User: What chemical problem does a binder face on the bacterial Activator of Hsp90 ATPase homologue 1/2-like C-terminal domain-containing protein?

The target sequence: MTEQHAANREISAAEDCEFVNTRVINASPALVYEAWTKPEHLAQWWGPNGFTNTFHTFDLRPGGKWEFVMHGPNGVDYPNKSEFVEIGPERIVLRHLGAPYFQLTAIFEDLGGQTRLTWRQLFENAREYSAIKHIAAPANEQNLDRLEAQLQKMSV

The starting minibinder, 83 residues long: SKEEEVKRLVLEAKRLFAELLILLRDDAPDEEFDEVLEKFLETLKKIDEIMPEALNPLIGDLFSIDDFFSENGADGVFDFADQ

The predicted pose of the binder on its target:
């Protein structure tokens, strides 16, 4: 039905070059933070469907490097270089260090045993954002689905 | 075959995206950029209609293009698009 859309996941587009997703996640902020900050968890859910990850550098501190390879479902390897900007129990900020350049902000709001996750992906160039947003939006939804699945595994 | 058609469309999408990045680098007029953008988005739509799962690895290709640039320069953009 046309009235049934991604409203359950609260997707909204930013003004010029920012993509914003919001979800209410049935996990505590501490568990969500753990899924983002433990490499054995983060490697399991990062990326759209079919991707796996090998981390080479995971220096979890402001200014620390995150260098890894994403392994695509087609057998192709995609090197990725990112940098952590901010690390805290309510907020993580990281930057993608190659084109398309973006900064990702994850905000973990405590809802009393649940978390409102705000995923803000700010691109540096509005025209570049215009080119990629139509494939990035569904990829971000898949990535957030994978996060929720990982949290269920972590919630014994 | 669907697989051969999708493969050609994926290569075309990569080439068009590489062209968009060149136009950005050269600060091309909006009209020129928008013309290529329209072709790129149309190509993505065709891939989605035939084999939507092919869009996921294409995302990986597009998000890796800058590493290819930094190693190979502008000439490397054409090599990326031919892969």
């Amino acid at each position: 039905m046309t009235e049934q859309h991604a409203a359950n996941r609260e997707i909204s587009a930013a003004e010029d070059c920012e993509f914003v997703n919001t979800r209410v996640i049935n996990a505590s902020p501490a568990l969500v933070y753990e899924a983002w900050t433990k490499p054995e968890h983060l490697a399991q859910w990062w990326g759209p469907n079919g991707f796996t990850n090998t981390f080479h550098t995971f220096d979890l501190r402001p200014g620390g490097k995150w260098e890894f390879v994403m392994h695509g479902p087609n057998g192709v390897d995609y090197p990725n270089k990112s940098e952590f900007v901010e690390i805290g129990p309510e907020r993580i900020v990281l930057r993608h260090l190659g084109a398309p350049y973006f900064q990702l902000t994850a905000i973990f709001e405590d809802l009393g045993g649940q978390t409102r996750l705000t995923w803000r992906q700010l691109f540096e160039n509005a025209r570049e954002y215009s080119a990629i947003k139509h494939i990035a939006a569904p990829a971000n939804e898949q990535n957030l689905d994978r996060l929720e699945a990982q949290l269920q595994k972590m919630s014994v | 075959s669907k697989e051969e058609e999708v493969k050609r469309l994926v290569l075309e999408a990569k080439r068009l995206f590489a062209e968009l990045l060149i136009l950005l680098r050269d600060d091309a007029p909006d009209e020129e950029f928008d013309e290529v953008l329209e072709k790129f988005l149309e190509t993505l739509k065709k891939i989605d209609e035939i084999m939507p799962e092919a869009l996921n690895p294409l995302i990986g290709d597009l998000f890796s293009i800058d590493d290819f640039f930094s190693e190979n320069g502008a000439d490397g953009v054409f090599d990326f698009a031919d892969q």

Reply: It has to cover nonpolar surface while accommodating the charges beside it. A helical stretch of the target presents A131, I132 and I135 next to charged R127 and E128, and a nearby loop carries A99 and P100. All structures and binding effects discussed here are computed, not measured.

User: Taking each substitution on the incumbent, the best binder so far, what does D66->L do?

Reply: It is predicted to leave binding about the same, so the starting design stays. In binder helix 3, aspartate lies against target G98 and A99, while leucine meets P100. Contacts elsewhere with target I135, Y78 and F102 drop away, perhaps offsetting the new nonpolar one.

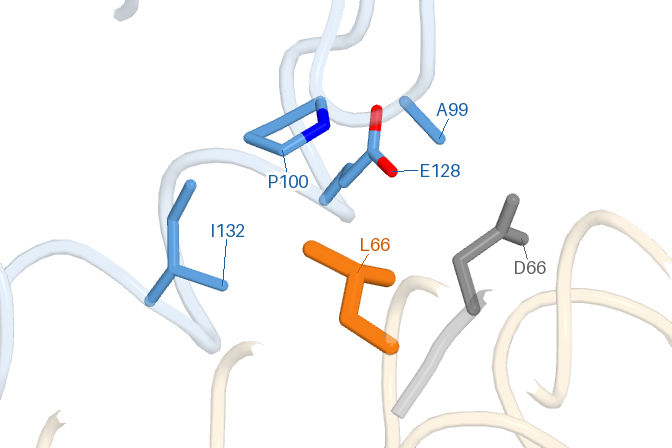
D66->L, with the old binder overlaid on the new pose, shows the old side chain in gray, the new in orange and target A99, P100, E128 and I132 in blue. Here and below, any dashes link polar atoms that lie close in one sampled model; a bond that most other predictions lack is treated as absent in the text.

User: And D66->W?

Reply: This is predicted to improve binding greatly, and the mutant becomes the incumbent. Tryptophan gives up target G98 but spans A99, P100 and E128, while binder D67 gains a hydrogen bond to the A99 backbone. Bridging the target's loop and helix may outweigh the lost contact with its A131.

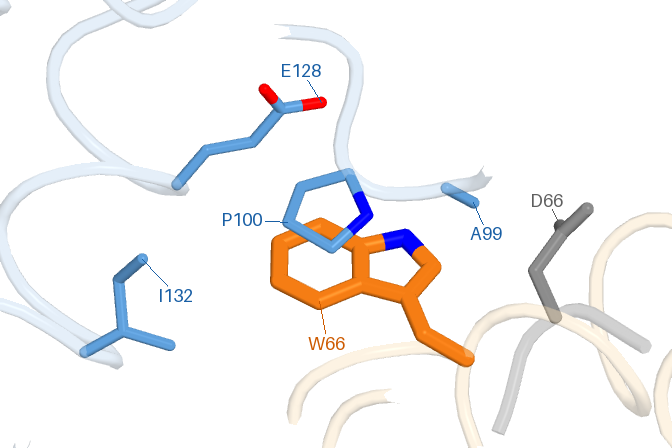
D66->W is shown near target A99, P100, E128 and I132, with the old binder overlaid on the new pose.

User: What about S70->I?

Reply: The calculation has no real preference, and serine stays. Either side chain at this helix 3 position only grazes target A99, so isoleucine probably finds little surface to bury.

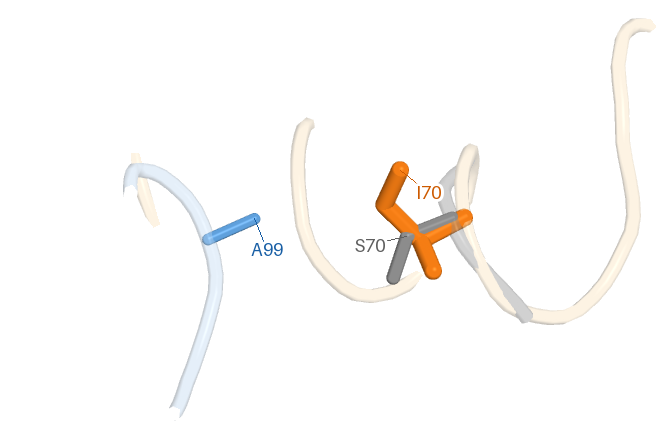
S70->I is shown beside target A99.

User: How does L24->D + D67->N fare?

Reply: The pair is expected to help, and both are carried forward. In binder helix 1, aspartate keeps leucine's contact with target R127, whose positive charge may suit it, although negative E128 is also close. Binder N67 loses the hydrogen bond to the target's A99 backbone and only skims the loop. Neither substitution can be credited separately.

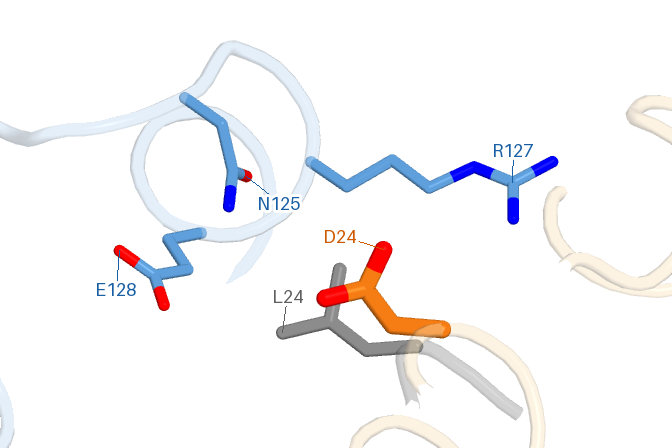
L24->D is shown with target N125, R127 and E128.

User: What happens with F63->M?

Reply: The mutant is less likely to bind, by the model, so F63 remains. From binder helix 3, the ring touches both P100 and I132 of the target, whereas methionine reaches only P100. A flexible, narrower side chain seems to fill that space less well.

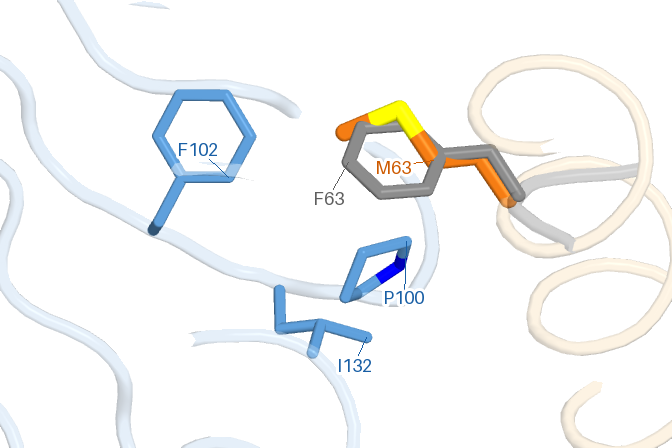
F63->M is shown among target P100, F102 and I132.

User: And W66->A?

Reply: Alanine is favored by the calculation and enters the incumbent. It retains target A99 but gives up P100, E128 and I132, so the local contacts do not explain the gain. Elsewhere, binder D24 forms a salt bridge with target R127 and is no longer near E128, and binder F63 reaches target F102. In this background, removing the large ring may let the interface settle differently.

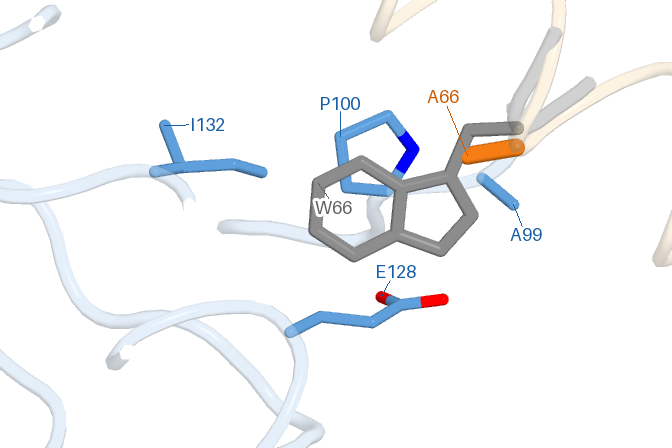
W66->A is shown with target A99, P100, E128 and I132.

User: What does L58->I + A66->P do?

Reply: It is predicted to impair binding, and neither substitution is kept. The two positions still touch target I135 and A99, respectively, but binder F17 and L21 lose their contacts with the target helix, and binder D24 again approaches target E128. Proline lacks a backbone hydrogen bond donor, and isoleucine suits helices less than leucine does, so either could distort helix 3.

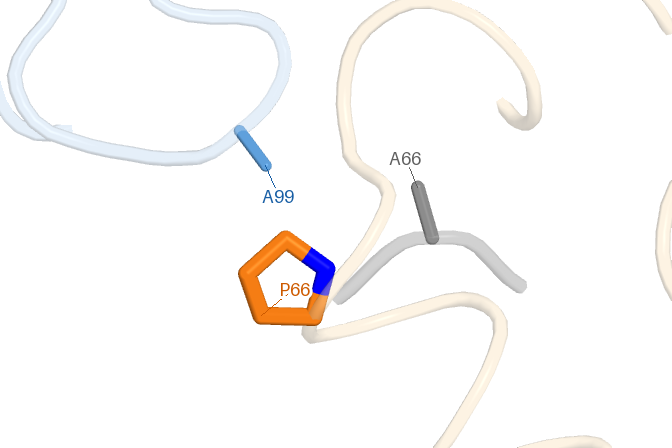
A66->P is shown beside target A99, with the old binder overlaid on the new pose.

User: How about L21->F?

Reply: That is expected to hurt badly, so leucine stays. Both side chains reach from binder helix 1 to target E128, and helix 3 even gains contacts, so the contacts do not account for the result. The ring may simply be too bulky for this spot.

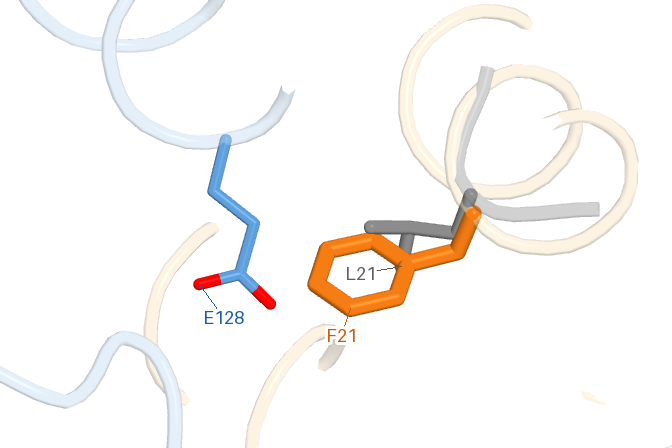
L21->F is shown next to target E128.

User: And I59->L + A66->S?

Reply: By the model, this mutant is more likely to bind, and it takes over as the incumbent. Leucine adds target A136 to isoleucine's contact with I135. Serine keeps target A99, adds P100 and hydrogen bonds to E128. Binder L62 also meets target I135, and binder N67 bonds to the A99 backbone. Closer nonpolar fit and new polar pairing may both contribute, but their shares are unknown.

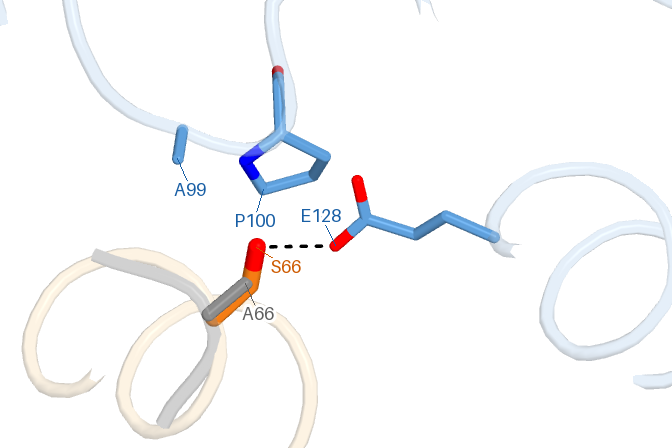
A66->S is shown with target A99, P100 and E128.

User: What about L55->M?

Reply: Predicted binding is essentially unchanged, and L55 is retained. Methionine rests against target I135 as leucine does, suggesting that this helix 3 position accepts either nonpolar shape.

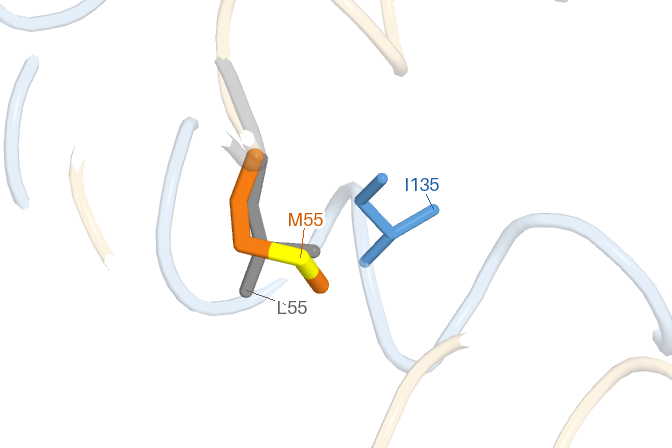
L55->M is shown beside target I135.

User: What does F40->L change?

Reply: It is expected to make little difference, so the incumbent stands. Both residues contact target A131 from binder helix 2. Binder F17 gains target E128 and binder L59 gains target I132, while binder L58 and L62 leave I135, and these changes may cancel.

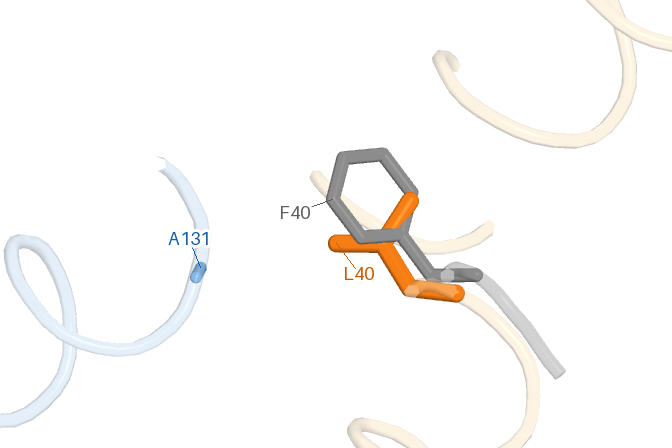
F40->L is shown beside target A131.

User: And L59->K?

Reply: Lysine is strongly disfavored by the calculation and is dropped. Leucine sits against target I135 and A136, but lysine only brushes A139 and Q142. The binder shifts, its L55 and L62 leave target I135, and its N67 loses the bond to the target loop. The likely cause is the cost of burying a charge against nonpolar surface.

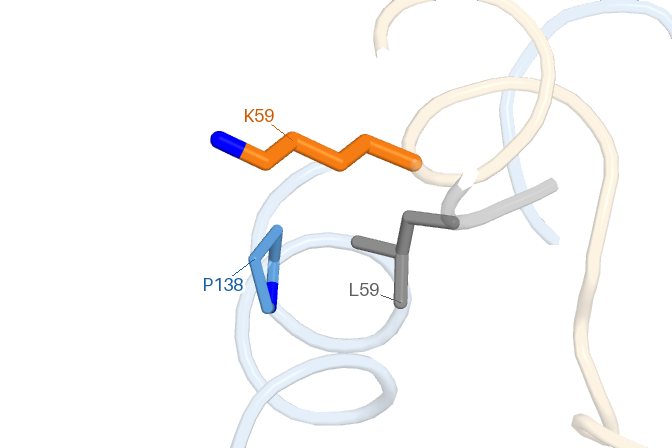
L59->K is shown near target P138, with the old binder overlaid on the new pose.

User: How does L58->Q + S66->F fare?

Reply: This mutant is far less likely to bind, by the model, and is set aside. In the incumbent, L58 covers target I135 and S66 hydrogen bonds to target E128. The mutant cannot be placed reliably, so its contacts are unknown. Glutamine brings polarity to a nonpolar patch and phenylalanine removes a hydroxyl, and either might matter.

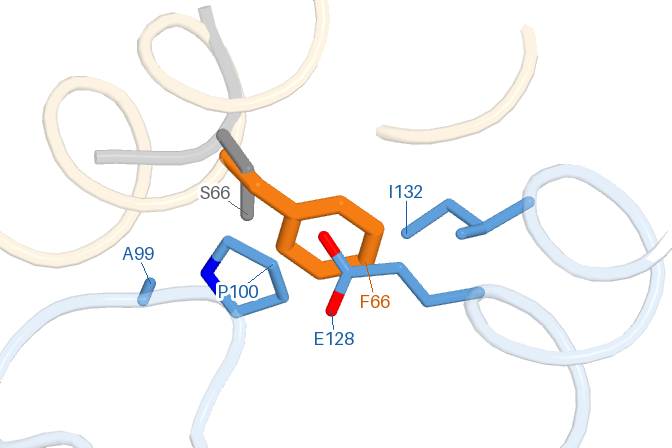
S66->F is shown on the earlier design's pose, with target A99, P100, E128 and I132.

User: What about F17->Y + S66->F?

Reply: Together they are predicted to impair binding, leaving the incumbent in place. In binder helix 1, tyrosine keeps target A131 but loses I132. Binder F66 touches target A99, P100 and E128 without serine's hydrogen bond, and binder L21, L58 and L62 lose contacts. A hydroxyl added near nonpolar surface, or one removed from a polar partner, could be responsible.

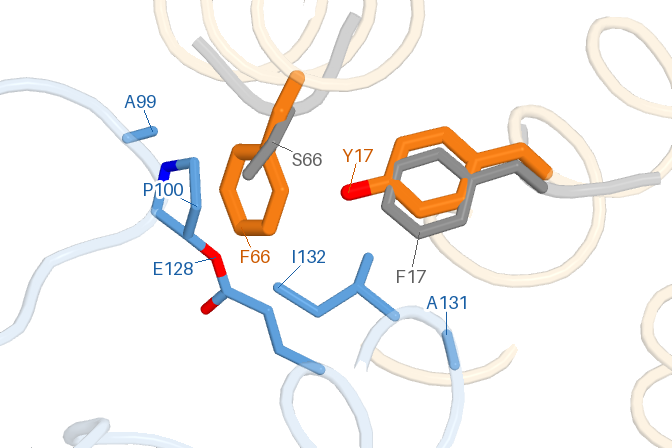
F17->Y + S66->F is shown with target A99, P100, E128, A131 and I132.

User: And F33->V + D61->L?

Reply: The calculation heavily disfavors the pair, so neither is adopted. Binder F33 lies against target R127 in the incumbent, and binder D61 hydrogen bonds to target Y78. No dependable arrangement emerges for the mutant. Valine has less reach and leucine cannot make that bond, but the loss cannot be assigned to either alone.

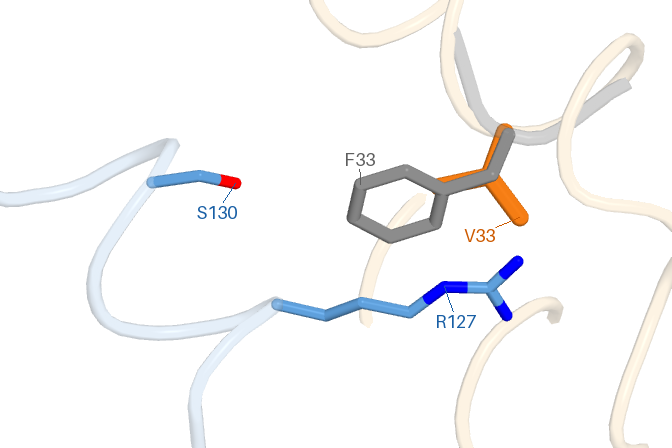
F33->V is shown on the earlier design's pose, with target R127 and S130.

User: What happens with L62->K?

Reply: It is expected to hurt severely, and leucine is kept. Binder L62 touches target I135, whereas the lysine mutant's placement is too uncertain to read contacts from. As at binder position 59, a charge probably suits this nonpolar surface poorly.

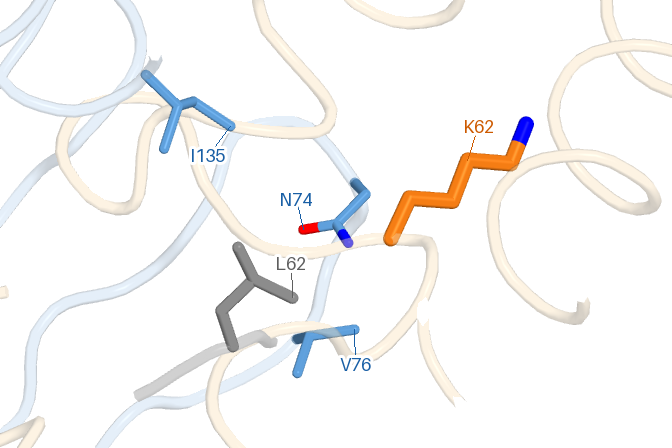
L62->K is shown on the earlier design's pose, with target N74, V76 and I135.

User: Which design is best overall?

Reply: The incumbent carrying L24->D + I59->L + D66->S + D67->N, which is predicted to bind far better than the start and has a confidently modelled interface.

Its sequence: SKEEEVKRLVLEAKRLFAELLILDRDDAPDEEFDEVLEKFLETLKKIDEIMPEALNPLLGDLFSISNFFSENGADGVFDFADQ

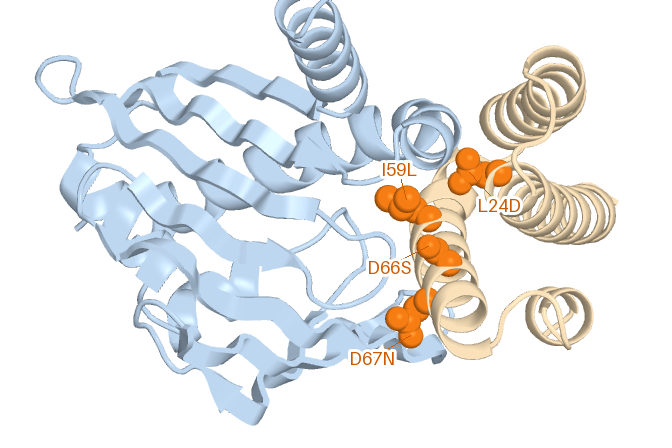
The whole final complex shows the target in pale blue, the binder in pale orange and the side chains that differ from the start as orange spheres.

User: So what does this target want from a binder?

Reply: The predictions favor nonpolar cover for target I135, supplied by binder L44, L55, L58, L59 and L62. Beside it, binder F17 meets target A131 and I132, and an aromatic ring is preferred to methionine at binder position 63, against target P100 and F102. Binder positions 40 and 55 tolerate leucine and methionine, respectively.

Around that core, the favored design pairs polar groups. Its D24 and D30 form salt bridges with target R127, with its F33 alongside, and its N56, D61 and N67 hydrogen bond to target Q142, Y78 and the A99 backbone, respectively. Binder position 66 follows no simple size rule: tryptophan is favored over aspartate, alanine over tryptophan in a later background, and the best design has serine bonded to target E128.

The predictions argue against lysine at binder positions 59 and 62 and phenylalanine at 21. Proline or phenylalanine at 66, and the replacements tried at 17, 33, 58 and 61, also call for caution, though that evidence comes only from paired substitutions.